Nanobody designs against a Pseudomonas IS630 family transposase

The surface that the nanobody covers is mostly helical, with loops at its edges. It mixes leucine side chains with polar and charged groups, and belongs to an IS630 family transposase from Pseudomonas, of which the sequence here may be a single domain. Every structure and binding outcome below is a computational prediction, not a measurement.

Target: MSAQDIVLSPEESAELSRRTRSATISQRDGRRARVILLAAQGCSRVEIARLVGFSLRSVTLWCKRFQEQGLDGLIVSAPQTPPSKK

Starting nanobody: QVQLVESGGGLVQAGGSLRLSCAASGNIVNINSVGWYRQTPGSQRELVATIKSKSLGRAGNTNYVDSVKGRFTISGDNAKNTVYLQMSSLKPEDTAVYYCNLLQIDRPSGALDLYWGQGTQVTVSS

Numbering runs sequentially along each chain rather than following an antibody scheme. Mutations are always in the binder. Each design is made from and compared with the baseline, the best design so far, which is initially the starting nanobody.

S33->Y/N101->K replaces residues in CDR1 and CDR3 that both hydrogen-bond to target Q41. The short version: likely much worse binding. No reliable bound structure emerges. Longer side chains may be unable to reproduce the close polar fit around Q41, though either mutation could be responsible.

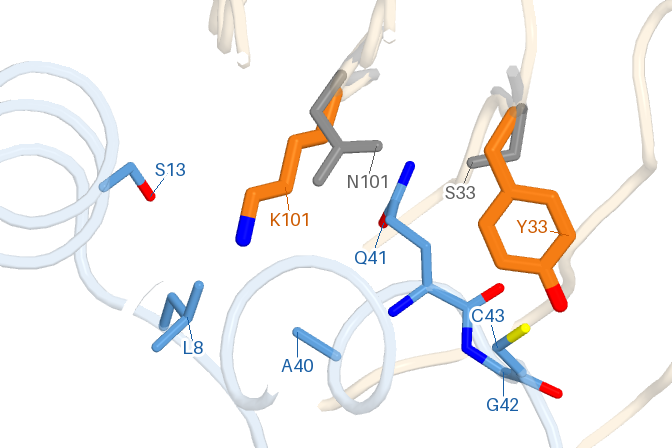
S33->Y/N101->K laid onto the baseline pose near target A40, Q41 and C43, with old side chains gray, new ones orange and target residues blue. Dashes in these pictures mark polar contacts in a single prediction; the text counts only contacts that most of the models share.

L103->H changes a CDR3 leucine that rests against target L37 and Q41. What this does to predicted binding is weaken it greatly. The model cannot place the binder with confidence. A flat, polar histidine ring is probably a poor substitute for leucine beside the hydrophobic L37.

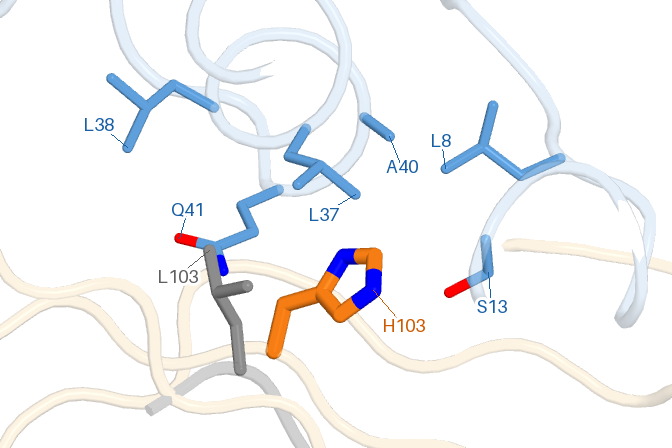
L103->H with target L37, L38 and Q41.

D113->P removes a CDR3 aspartate that lies against target S17 and forms a salt bridge with target R21. Following this mutation, predicted binding is reduced. The proline only grazes S17. Binder T50 gains contact with target Q41 and binder K52 with target C43, but binder L114 loses its packing on target L37 and Q41, and binder W116 its hydrogen bond to target S13. Proline's rigid backbone may be pulling the neighboring residues out of place.

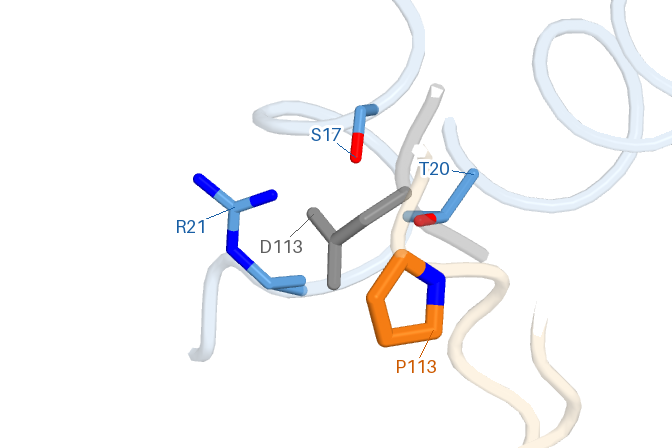
D113->P with target S17, T20 and R21.

L103->V/A111->W alters the leucine on target L37 and Q41 together with a CDR3 alanine that touches target R21. This variant goes down as likely far looser than the baseline. Its position on the target is uncertain. Valine may fall short or tryptophan may crowd the loop, and the design cannot separate the two.

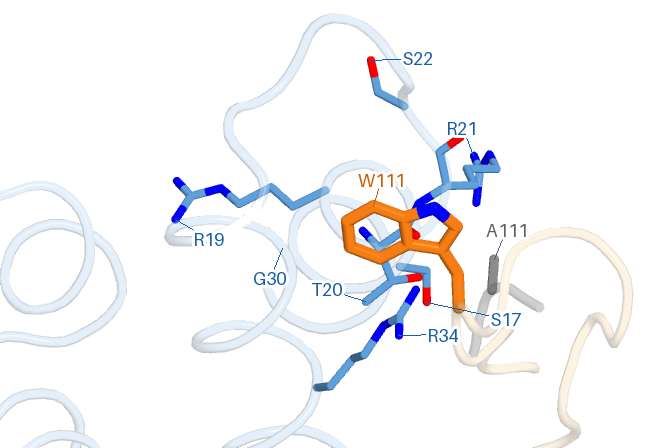
A111->W laid onto the baseline pose near target T20, R21 and R34.

S109->T adds a methyl group to a CDR3 serine that has no lasting contact with the target. Grafting it onto the baseline improves the predicted grip. The threonine makes no steady contact either, although binder D113 now packs against target R21. The branched side chain might steady the loop, but the contacts do little to explain the gain. S109->T joins the baseline.

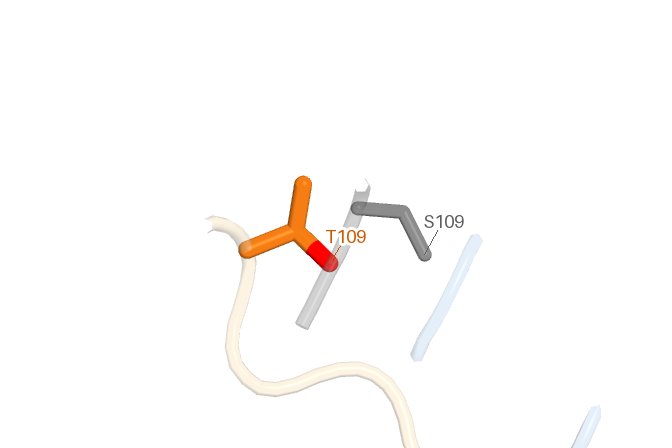
S109->T, with no target residue close enough to be drawn.

L114->S replaces a CDR3 leucine that sits against target S13, L37 and Q41 while its backbone hydrogen-bonds to target S17. In short, binding is likely much worse. No dependable complex is predicted. Serine could in principle keep the backbone bond, so the likelier problem is the loss of nonpolar bulk that fits this site.

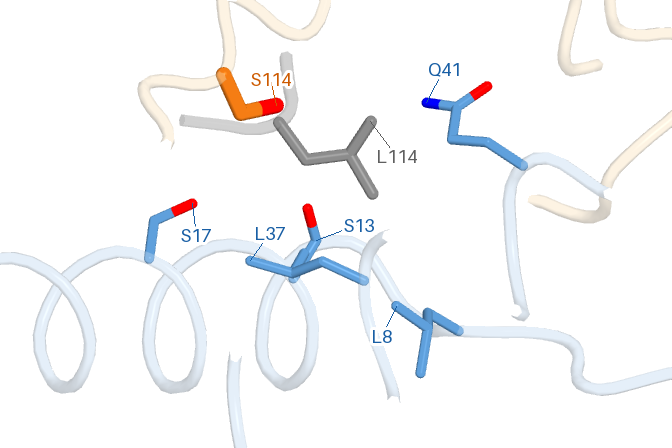
L114->S with target S13, S17, L37 and Q41.

A111->N puts a polar amide in place of the alanine that touches target R21. Its predicted effect is to weaken binding sharply. The asparagine still lies against R21, and binder S33 even gains packing and a backbone hydrogen bond with target Q41. These contacts do not account for the drop.

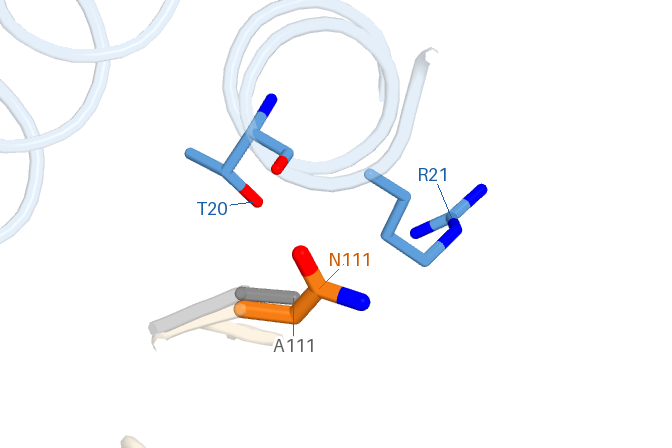
A111->N with target T20 and R21.

L103->S/L112->S changes a pair of CDR3 leucines. L103 contacts target L37 and Q41, while L112 covers target R34, L37 and L38 and hydrogen-bonds through its backbone to target T20. After these mutations, predicted binding is greatly reduced. The binder finds no convincing position. Small polar serines presumably leave the target's leucines uncovered, though each one's share is unknown.

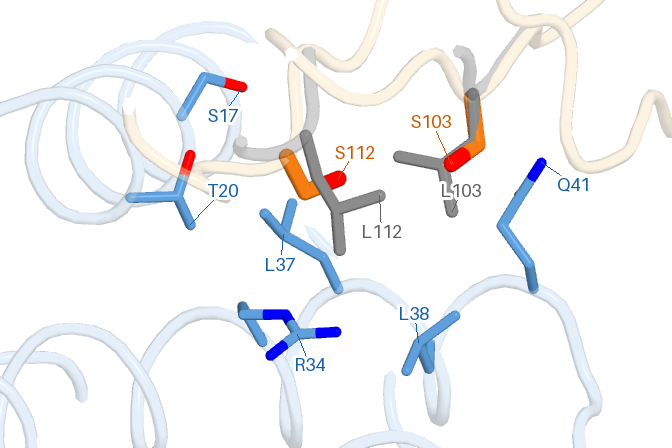
L103->S/L112->S laid onto the baseline pose near target T20, R34, L37, L38 and Q41.

T50->Q/L114->I pairs a CDR2 mutation with a CDR3 one. In the current baseline, T50 touches target Q41 and hydrogen-bonds to its backbone, and L114 sits against target S13, L37 and Q41. The variant comes out as likely much looser than the baseline. There is no trustworthy structure to inspect. Glutamine may be too long beside Q41, or isoleucine may branch too close to the backbone to fit as leucine does.

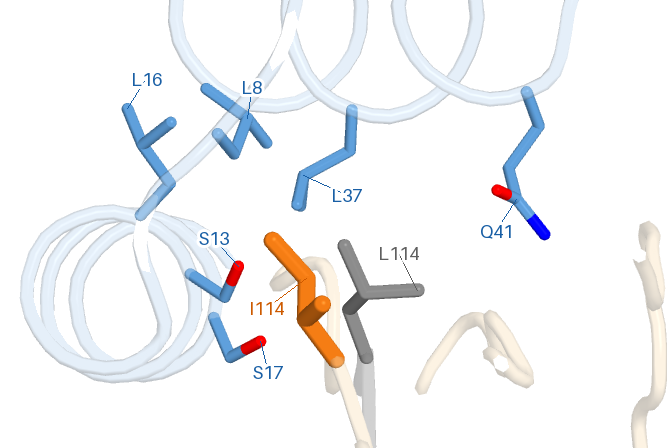
L114->I laid onto the baseline pose near target S13, S17, L37 and Q41.

G110->M/L112->M places methionines in CDR3. G110 offers only a backbone hydrogen bond to target R34, and L112 covers target R34, L37 and L38 with a backbone bond to target T20. Adding the pair to the baseline tightens its predicted hold. Both backbone bonds remain. M110 now packs against R34, and M112 keeps the leucine's contacts while also resting on T20. Flexible, nonpolar methionine plausibly molds to the target leucines and the hydrocarbon stem of the arginine, but neither mutation can be credited alone. Both are carried forward.

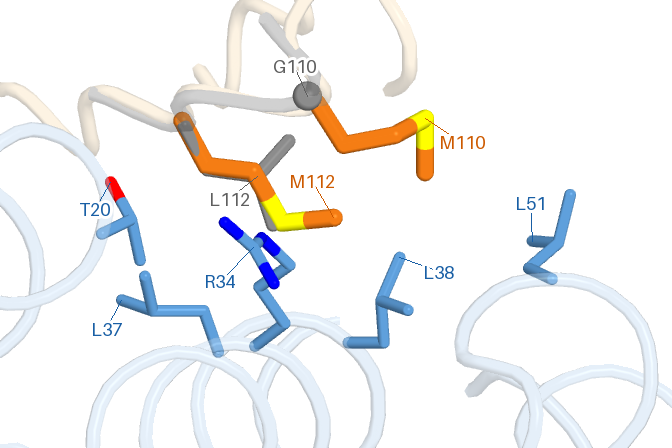
G110->M/L112->M with target T20, R34, L37 and L38.

A111->N returns, again replacing the alanine against target R21, but now between the methionines. The short version this time: likely no change. The asparagine keeps the contact with R21, and the baseline retains alanine. The same mutation was very costly earlier, so its effect seems to depend on its neighbors, perhaps because the methionines hold the loop more securely.

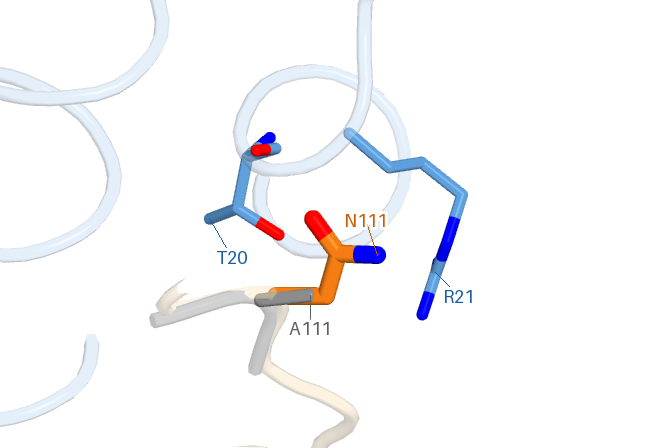
A111->N in the methionine-containing loop, with target T20 and R21.

V34->A trims a CDR1 valine that only brushes target Q41. What this does to predicted binding is leave it about as it is. Alanine makes the same marginal contact, suggesting that the extra methyl groups contribute little to the interface. The baseline keeps valine.

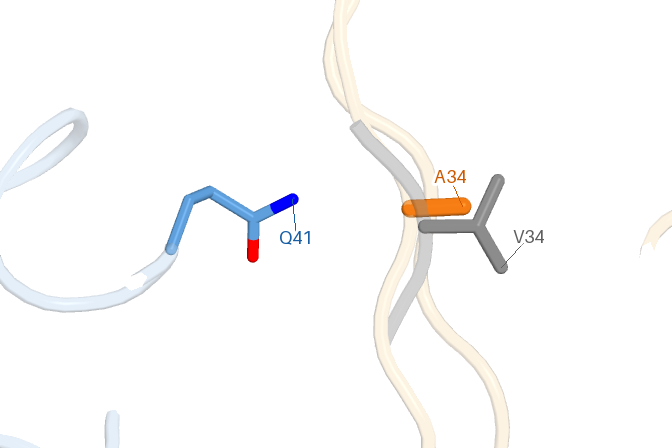
V34->A with target Q41.

A111->L/L114->F enlarges both the alanine on target R21 and the leucine on target S13, L37 and Q41. With these mutations, predicted binding falls steeply. L111 has no stable contact, and F114 keeps only L37, losing the backbone hydrogen bond to target S17 as well. The added bulk at one or both positions may unseat the loop.

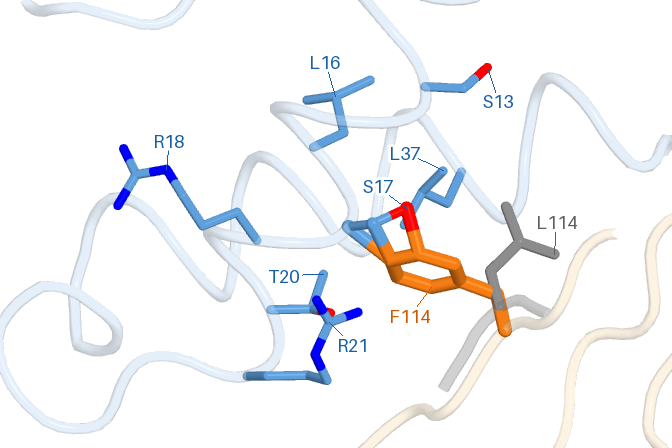
L114->F, with the earlier binder laid onto the new pose, near target S13, S17, R21 and L37.

D113->G removes the side chain that forms the salt bridge with target R21. This variant registers as likely tighter than the baseline. Glycine has only faint contact with target S17 and R21, but the backbone of binder M112 gains a hydrogen bond to R21. Proline also removed the charge and fared worse, in an earlier baseline, so losing the aspartate is unlikely to be the whole explanation. Glycine's flexibility may let the loop settle against the target in a way that proline prevents. D113->G enters the baseline.

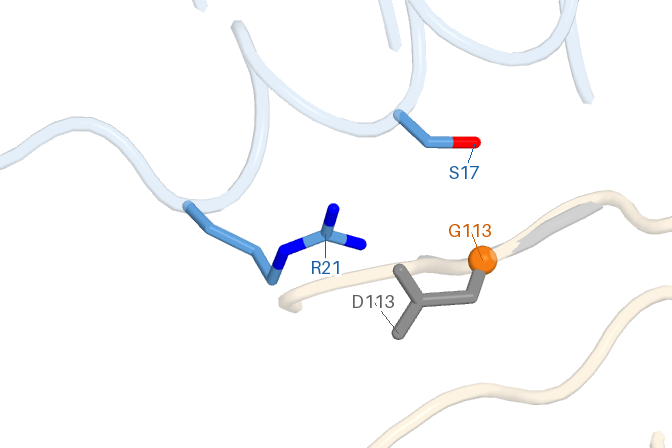
D113->G with target S17 and R21.

L103->N swaps the leucine, which in this baseline packs only on target Q41, for an amide of similar size. Grafting it onto the baseline greatly loosens the predicted grip. The model gives no credible bound arrangement. As with histidine, a polar group appears unable to do leucine's job, even next to a glutamine.

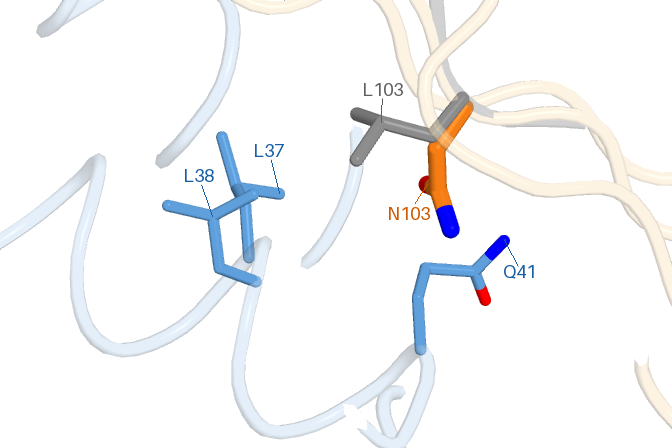
L103->N laid onto the baseline pose near target L37, L38 and Q41.

L114->F, now on its own, puts an aromatic ring in place of the leucine on target S13, L37 and Q41. In brief, binding is likely much worse. The phenylalanine keeps those contacts and the backbone bond to target S17, and also reaches target L8 and A40. However, binder framework residue Y37 loses its packing on target V7 and its hydrogen bond to Q41. The ring may win its extra contacts by displacing a neighbor that matters more.

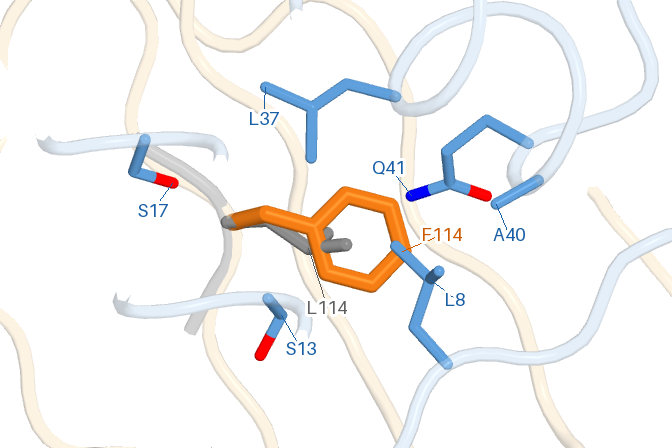
L114->F with target L8, S13, S17, L37, A40 and Q41.

A111->S/L114->V adds a hydroxyl to the alanine on target R21 and shortens the leucine on target S13, L37 and Q41. The expected effect on binding is to weaken it greatly. S111 still touches R21. V114 holds on to S13, L37 and the backbone bond to target S17 but no longer reaches Q41, and binder Y37 again loses its hydrogen bond to Q41. This suggests that valine underfills the site, although a contribution from the serine cannot be excluded.

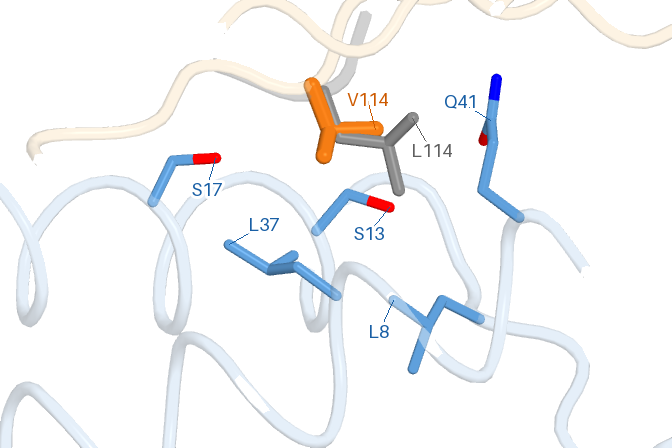
L114->V with target S13, S17, L37 and Q41.

L103->P replaces the leucine on target Q41 with a ring that locks the backbone. Following the mutation, predicted binding is much reduced. The complex cannot be modelled with confidence. Proline is nonpolar, but it lacks leucine's reach and backbone NH, so it may both leave a gap and distort the base of CDR3.

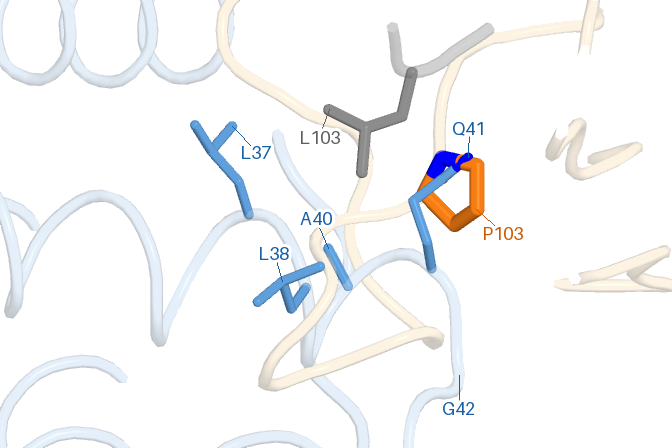
L103->P laid onto the baseline pose near target L37, A40 and Q41.

The best design overall is S109->T/G110->M/L112->M/D113->G. It is predicted to bind far better than the starting nanobody, and its interface is modelled with confidence.

Final nanobody: QVQLVESGGGLVQAGGSLRLSCAASGNIVNINSVGWYRQTPGSQRELVATIKSKSLGRAGNTNYVDSVKGRFTISGDNAKNTVYLQMSSLKPEDTAVYYCNLLQIDRPTMAMGLYWGQGTQVTVSS

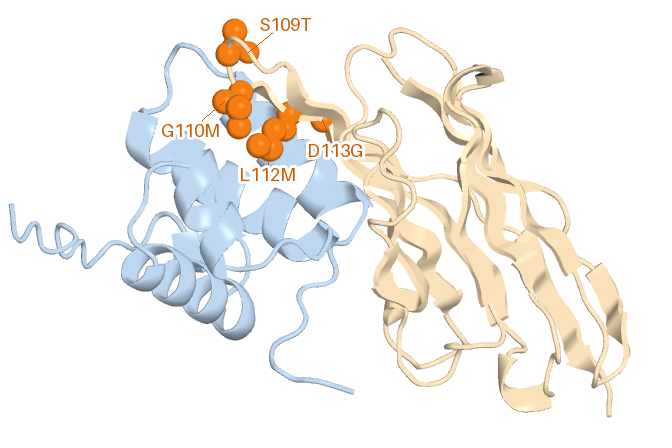
The whole final complex, with the target pale blue, the binder pale orange and side chains that differ from the start as orange spheres.

For this target, the predictions favor a binder that surrounds target Q41 with hydrogen-bond partners and well-fitted nonpolar side chains. Binder S33, Y37 and N101 supply the hydrogen bonds, and L103 and L114 the packing. Leucine is preferred at both 103 and 114: every design that replaces either is predicted to be far worse, including the single mutations to histidine, asparagine or proline at 103 and to serine or phenylalanine at 114. Around this center, binder K52 pairs with target E47, and framework R45 and W116 rest on target P10, although these were never varied.

Along target S17, T20, R21, R34, L37 and L38, the predictions favor a CDR3 that combines backbone hydrogen bonds with flexible nonpolar cover. That means methionines at binder 110 and 112, tested as a pair, and glycine at 113, where the salt bridge is dispensable but proline is best avoided. Threonine is favored at 109 for reasons that remain unclear, and nothing tried improves on alanine at 111. The predictions argue against small polar residues in place of the interface leucines, and against added bulk that disturbs the bonds to target Q41, even when it brings new contacts.